# Mutations in an antibody Fv modelled against a Flammeovirga transposase

The target is a transposase from Flammeovirga, possibly a single domain of it: MNDDLLALFFPEGMLDFFEIEDYTNSSAELQIYLKEKDIPPVEYSHLELQKRGFHDPKTIEDFPIRGKKVKLIVKRRRWAEKDAHLKLSRDWKLVAKGTRMSEEYASFLKELARY

The starting Fv, numbered sequentially along each chain, is: VH: QVQLQQSGADLVRPGASVKLSCTASGFTNNDFNIHWVKQRPEQGLEWIGRIKLSNGNTKYAPKFQDKATLTADTSSNTAYLQLSSLTSEDTAVYYCGRFQRPASWGQGTTLTVSS VL: DIVMTQSQKLMSTSVGDRVSITCKASQIVNNGVAWYQQKPGQSPKPLIYLASRRYTGVPDRFTGSGSGTDFTLTINNVQSDDLADYFCLQQFSDPLTFGAGTKLELK

Structure prediction before any mutation:
Amino acid sequence: MNDDLLALFFPEGMLDFFEIEDYTNSSAELQIYLKEKDIPPVEYSHLELQKRGFHDPKTIEDFPIRGKKVKLIVKRRRWAEKDAHLKLSRDWKLVAKGTRMSEEYASFLKELARY
Amino acid sequence: QVQLQQSGADLVRPGASVKLSCTASGFTNNDFNIHWVKQRPEQGLEWIGRIKLSNGNTKYAPKFQDKATLTADTSSNTAYLQLSSLTSEDTAVYYCGRFQRPASWGQGTTLTVSS
Amino acid sequence: DIVMTQSQKLMSTSVGDRVSITCKASQIVNNGVAWYQQKPGQSPKPLIYLASRRYTGVPDRFTGSGSGTDFTLTINNVQSDDLADYFCLQQFSDPLTFGAGTKLELK
């Protein structure tokens, strides 16, 4: 499966923030591992940020891709202001606010925003 | 909205080389492929190959491996199609395209090879 | 190479009709098929991806169906603006290949 075809399964805009790290494909289920790209959140563009790893992976069951059961395993990034201990994360509500989107993408962002 | 702007029409002599350009704008990151397609009235649409803007990785249709060279300038988000040893068979409209969401096609570049 | 065959080269229709344009792959391509519209002198316009999903902005009178090897683009309530060439693309396997196209014209 080439990367353009695989990207078409995802809602418009979703792969702007996530890269496909890995996937497993069986007759019953497609599991897709998503990793947040190293693109600092724009809402903190006035700060000097350092990378601070990832949150525990979040599993999204039954992502709506027709004809196949799809599970997403999503790693979201953390950042911190330089020399600070407080961890920062992208505000997925702001991403949702600035984008016209499909129902699938809106549901995905809602799941991410629950943290 | 991803927009693809192609270079203007060109008239060239047989045996020469030509370099066509496709500049992408309106995206949040350049981690996507630009595809090149040749269109002739009697032959239809033919896929030449693709190049990833972010890293320059290429894939060619076997038919075009000895005719076409794809390159990219990541600083200007411009993909190039170079055609060598031109013949009358290379007279065509050449399109660049993004084949994922949002989809986009350039306006096309008409190449005429004439003695 | 996977051959995409559009057996209808030309279809005549009237405004308000329903038309179906077919595309057959020489090998299984699952749902990796797209449909494009092209008017003379214009670049292709995206209509359908993954066999059945409409790109943003495409009217819902355009529907795609099929999987495996047999694919159909259906245009309900044909409008004069829909008179164009239509072609399929398989994106399942390199090299990508296009159908030869079906021209839709008025009776």

Every structure and binding outcome described here is computed, not measured.

## Heavy Q100R

The heavy Q100R variant is predicted to leave the binder better able to bind the target. In CDR-H3, Gln100 rests against target Ala7. Arginine keeps that contact and adds salt bridges to Asp3 and Asp4 on the same helix, so charge complementarity probably explains the gain. The mutation is carried forward.

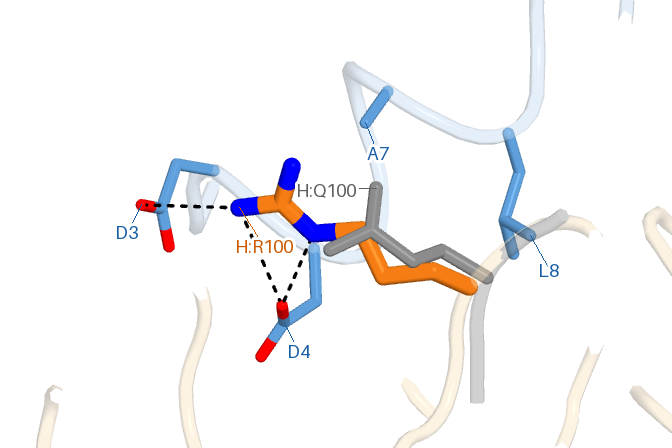
Heavy Q100R, with the old side chain gray, the new one orange, and target Asp3, Asp4, Ala7 and Leu8 blue. These views use one predicted model apiece and draw its polar contacts as dashes; the discussion ignores those that don't recur across predictions.

## Light N31I

The predicted result of light N31I is unchanged binding. Asn31 in CDR-L1 only grazes target Phe9. Isoleucine makes a fuller hydrophobic contact with the ring, apparently too little to matter alone, and is not retained.

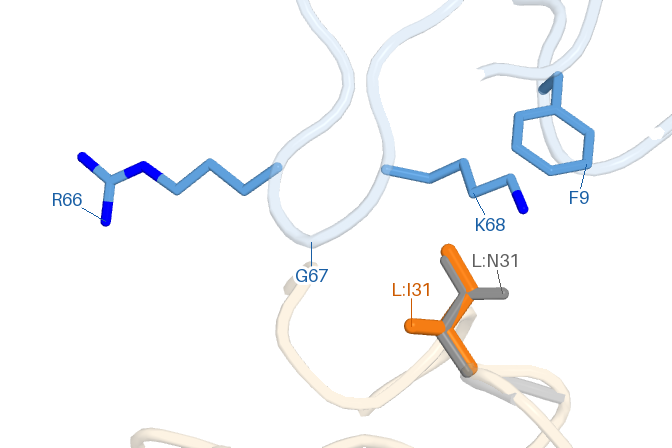
Light N31I near target Phe9 and Lys68, with the old binder superposed on the new pose.

## Light R53N and Q91L

For light R53N with Q91L, the computed verdict is no difference. Position 53 in CDR-L2 remains marginal, with asparagine just brushing target Arg66. In CDR-L3, residue 91 hydrogen-bonds to target Asn2 through its backbone, which leucine does equally well. Neither mutation is kept.

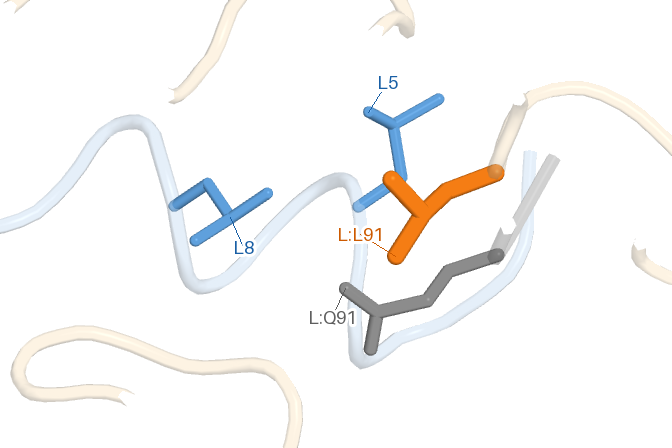
Light Q91L beside target Leu5 and Leu8.

## Light N30D and N31I

With light N30D and N31I, the complex is expected to form more readily. In CDR-L1, Asn30 has no lasting partner, whereas aspartate forms a salt bridge with target Lys68. Ile31 lies against target Phe9 and Ile65. Since N31I alone is neutral, the new charge pair probably matters, by itself or with the isoleucine. Both are carried forward.

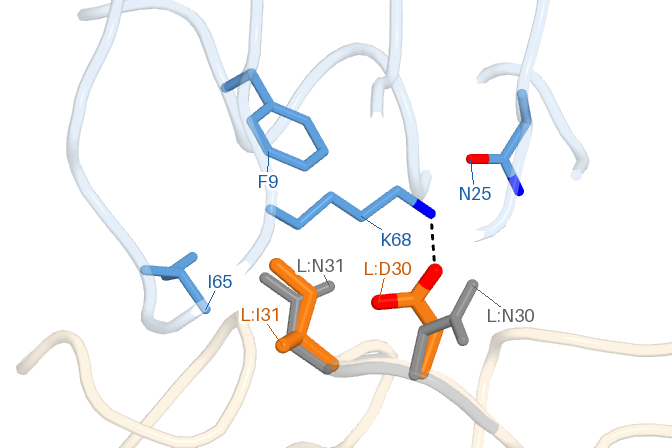
Light N30D and N31I with target Phe9, Asn25, Ile65 and Lys68, the old binder superposed on the new pose.

## Heavy T28W and light Y55T

According to the prediction, the variant with heavy T28W and light Y55T binds no differently from the best design so far. Tryptophan in CDR-H1 gives up the hydrogen bond from Thr28 to target Asp16, and threonine in CDR-L2 loses a faint contact with target Leu8. A new salt bridge from heavy Arg98 to target Glu12 may compensate. Both mutations are dropped.

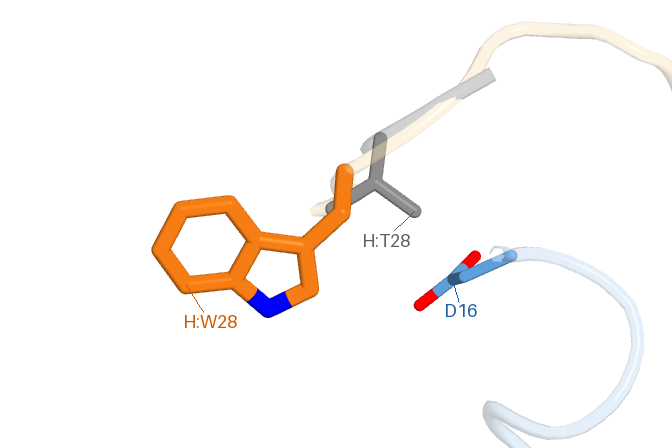
Heavy T28W beside target Asp16.

## Heavy R50Y and light Y49L

Heavy R50Y with light Y49L is likely neutral for predicted binding. Tyrosine in CDR-H2 loses the contact Arg50 makes with target Asn2. At light framework position 49, leucine covers target Leu8 as tyrosine does, suggesting that an aromatic ring is optional there. Neither is adopted.

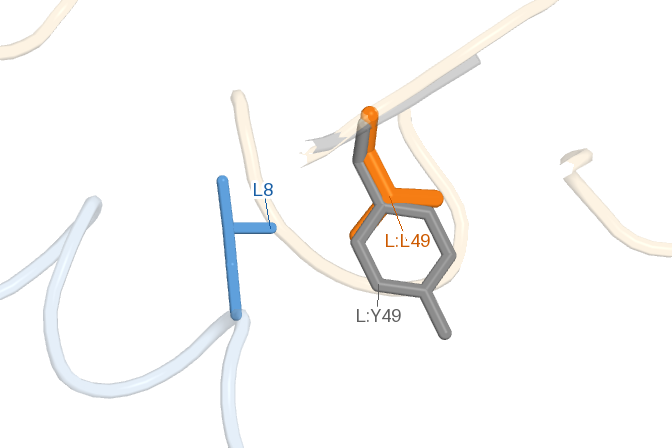
Light Y49L against target Leu8.

## Light D30E

The light D30E variant is modelled as just as able to bind the target. Glutamate preserves the salt bridge to target Lys68 and hydrogen-bonds to target Asn25. Charge seems to matter more than length here, and Asp30 stays.

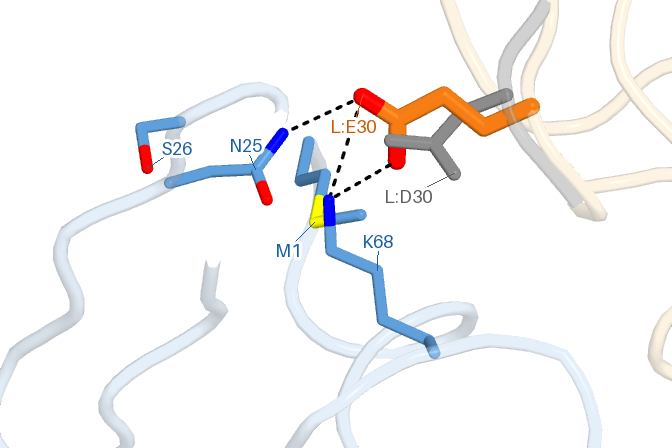
Light D30E near target Asn25 and Lys68.

## Light R53N

Light R53N alone yields improved binding in the prediction. Arg53 now pairs with target Asp62 and contacts Ile65. Asparagine trades these for contact with target Arg66 and a hydrogen bond to its backbone, while light Ile31 gains contacts with target Gly67 and Lys68. A short, neutral side chain may fit this basic loop better. The earlier neutral result included Q91L and preceded the CDR-L1 mutations, so context may matter. Asn53 is carried forward.

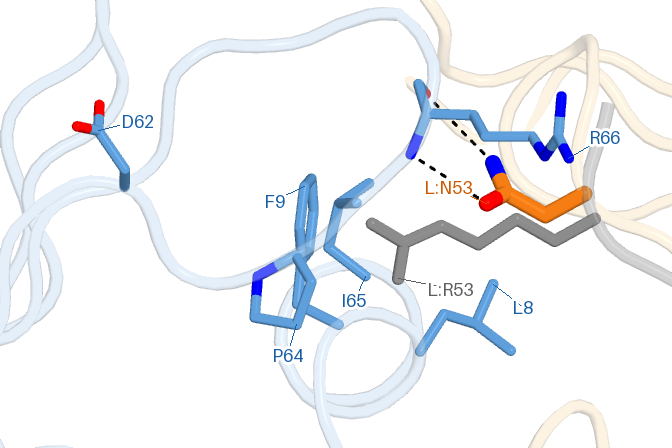
Light R53N with target Asp62, Ile65 and Arg66.

## Light S52R

For light S52R, the computed call is no difference. Ser52 in CDR-L2 skims target Arg66 and Gly67. Arginine meets both more fully, but brings positive charge to a basic loop and costs light Ile31 its contact with Gly67. These effects may cancel, and serine remains.

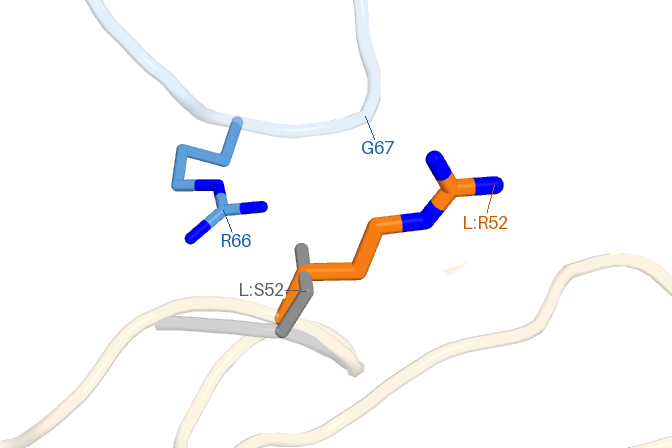
Light S52R beside target Arg66 and Gly67.

## Heavy N33G, heavy F99W and light L96F

If the binder acquires heavy N33G, heavy F99W and light L96F, its complex is predicted to form more readily. Glycine in CDR-H1 removes hydrogen bonds to target Asp3 and Asp4, and position 99 in CDR-H3 remains peripheral. Phe96 in CDR-L3 firms up a slight contact with target Asn2. Elsewhere, heavy Arg101 gains a hydrogen bond to the target Phe9 backbone, and light Leu50 and Ser52 settle against target Ile65 and Arg66. The gain may reflect better overall seating, but cannot be assigned to one mutation. All three are kept.

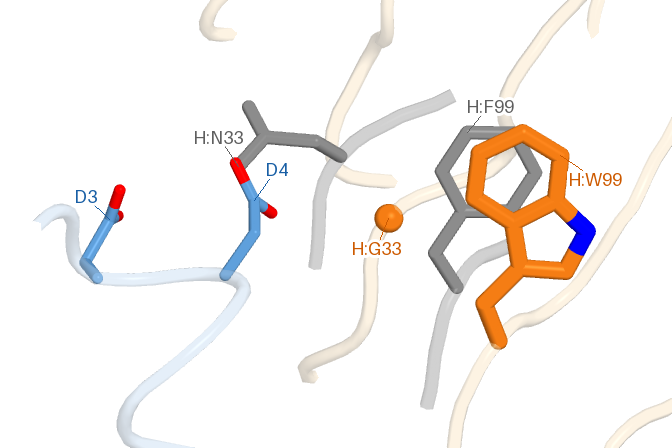
Heavy N33G and F99W near target Asp3 and Asp4.

## Light F92W

The prediction has the light F92W variant binding about as well as the best design so far. In CDR-L3, either ring covers target Met1 and Leu5, although the backbone hydrogen bond to target Asn2 disappears with tryptophan. The larger ring brings no evident benefit, so Phe92 stays.

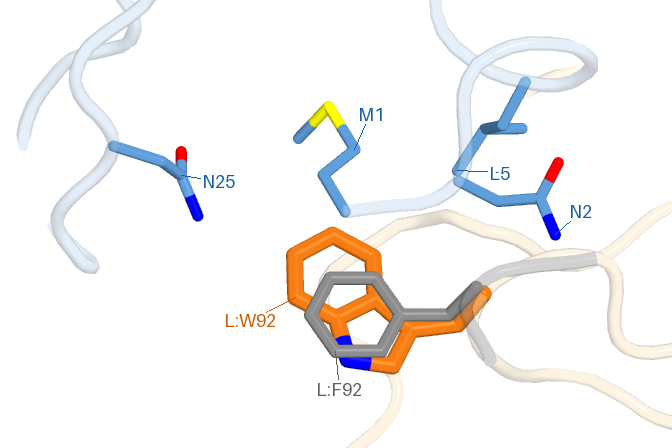
Light F92W with target Met1, Asn2 and Leu5.

## Light Y55L

Light Y55L is expected to be neutral for binding. Tyr55 makes only glancing contact with target Leu8, so little seems lost when leucine falls short of it. Tyrosine is retained.

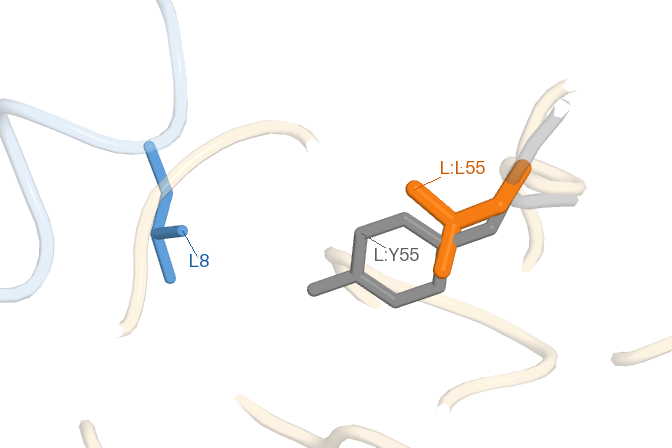
Light Y55L near target Leu8.

## Heavy P102L

The heavy P102L variant is predicted to leave binding as it is. Pro102 in CDR-H3 hardly reaches target Glu12, whereas leucine lies against it and forms a backbone hydrogen bond. However, heavy Arg101 loses contact with target Leu8, perhaps offsetting the gain. Proline stays.

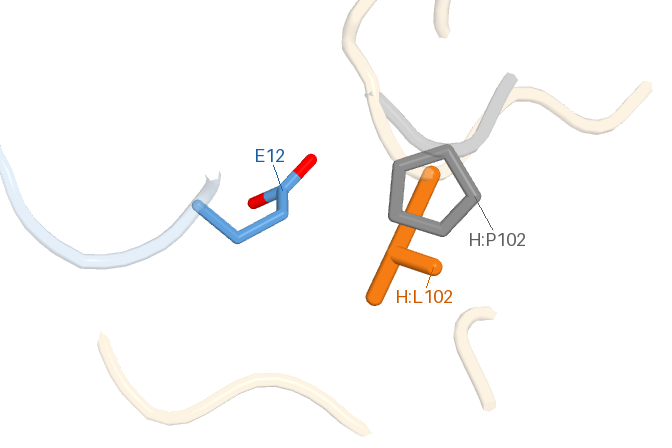
Heavy P102L beside target Glu12.

## Heavy R100P, light Q91L and light F96L

The computed result of heavy R100P with light Q91L and F96L is poorer binding. Leu91 adds contacts with target Leu5 and Leu8, while Leu96 largely withdraws from target Asn2. Pro100 still meets target Ala7, by now the only steady partner of Arg100, but removes a positive charge near the acidic helix and may constrain CDR-H3. The cause is not isolated, and none is kept.

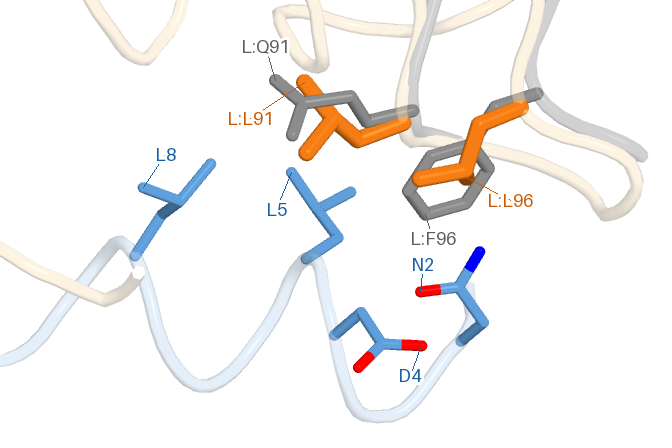
Light Q91L and F96L with target Asn2, Asp4, Leu5 and Leu8.

## Heavy R101F

For heavy R101F, the predicted verdict is far worse binding. Arg101 in CDR-H3 lies against target Leu8, Phe10 and Pro11, hydrogen-bonds to the backbone at Phe9 and Glu12, and forms a salt bridge with Glu104. Phenylalanine retains only faint contacts. The site appears to need arginine's combination of reach, hydrogen-bond donors and charge, and Arg101 stays.

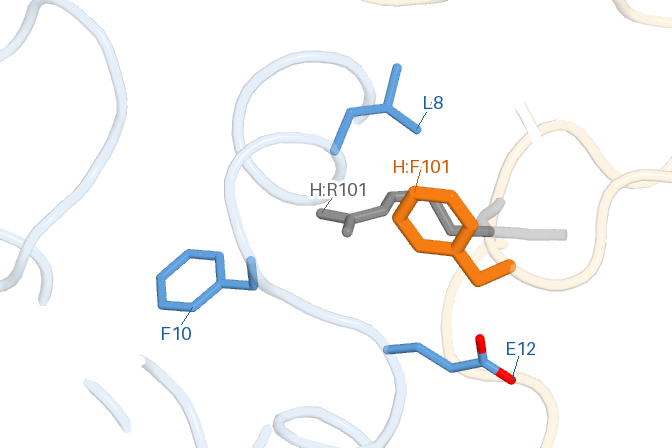
Heavy R101F with target Leu8, Phe10 and Glu12, the old binder superposed on the new pose.

## Heavy K52R and light N53F

With heavy K52R and light N53F, the complex is expected to form much less readily. Arginine in CDR-H2 preserves the salt bridge to target Asp3. Phe53 contacts target Ile65 and Arg66 but cannot hydrogen-bond to the Arg66 backbone, and light Leu50 and Ser52 lose their hold on that loop. This implicates N53F, although neither mutation is tested alone. Both are discarded.

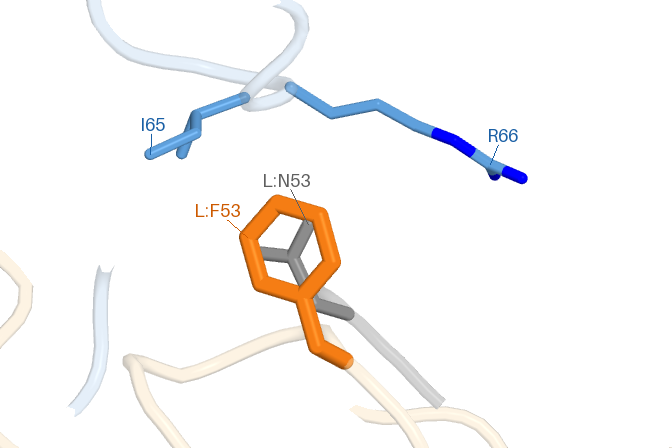
Light N53F against target Ile65 and Arg66.

## Heavy T28D, light N53E and light Y55L

According to the prediction, the variant with heavy T28D, light N53E and light Y55L binds far worse than the best design so far. Asp28 loses the hydrogen bond to target Asp16 and may repel it. Glu53 keeps a hydrogen bond to the target Arg66 backbone and adds contact with Ile65, but light Ser52 no longer rests against Arg66. Y55L alone is neutral, which points to the new acids, though the contacts do not fully explain so large a loss. None is kept.

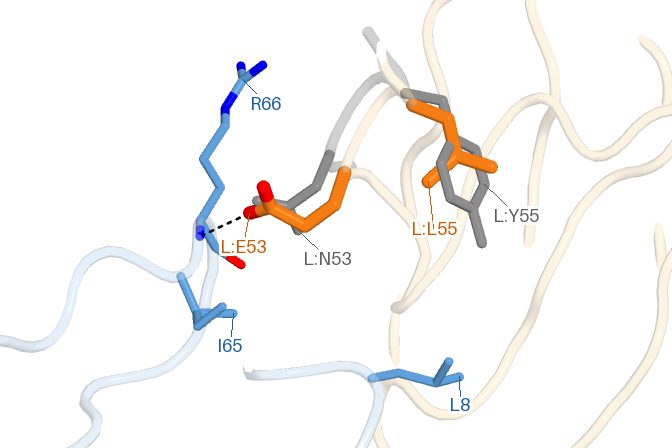
Light N53E and Y55L with target Leu8, Ile65 and Arg66.

## The final design and the target's preferences

The best design overall carries heavy N33G, F99W and Q100R with light N30D, N31I, R53N and L96F. It is predicted to bind far better than the starting Fv, with a confidently modelled interface.

Its sequence is: VH: QVQLQQSGADLVRPGASVKLSCTASGFTNNDFGIHWVKQRPEQGLEWIGRIKLSNGNTKYAPKFQDKATLTADTSSNTAYLQLSSLTSEDTAVYYCGRWRRPASWGQGTTLTVSS VL: DIVMTQSQKLMSTSVGDRVSITCKASQIVDIGVAWYQQKPGQSPKPLIYLASNRYTGVPDRFTGSGSGTDFTLTINNVQSDDLADYFCLQQFSDPFTFGAGTKLELK

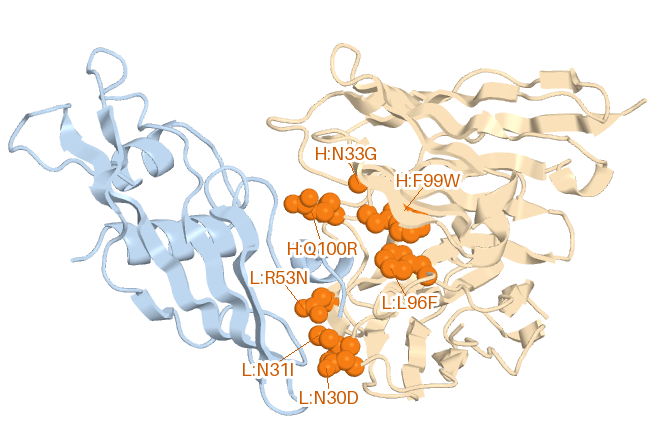
The final complex, with the target pale blue, the binder pale orange and the mutated side chains as orange spheres.

The predictions favor positive charge facing the target's acidic residues. Heavy Arg101 has the clearest support, spanning target Leu8 to Glu12 and reaching Glu104. Heavy Arg50, Lys52 and Lys59 pair with target Asp3 or Asp4, and heavy Arg98 with Glu12. Heavy Arg100 helps when introduced, although its salt bridges do not persist.

Target Met1, Leu5, Leu8 and Phe9 suit hydrophobic partners, supplied by light Ile31, Tyr49, Leu50 and Phe92. The basic loop at target Arg66 to Lys68 favors an acid at light 30 and short, neutral hydrogen-bonding residues at light 52 and 53.

The predictions argue against an aromatic replacement for heavy Arg101 and, less certainly because they come in combinations, against proline at heavy 100, an acid at heavy 28, and phenylalanine or glutamate at light 53. Extra bulk at light 52, light 92 or heavy 102 offers no predicted gain.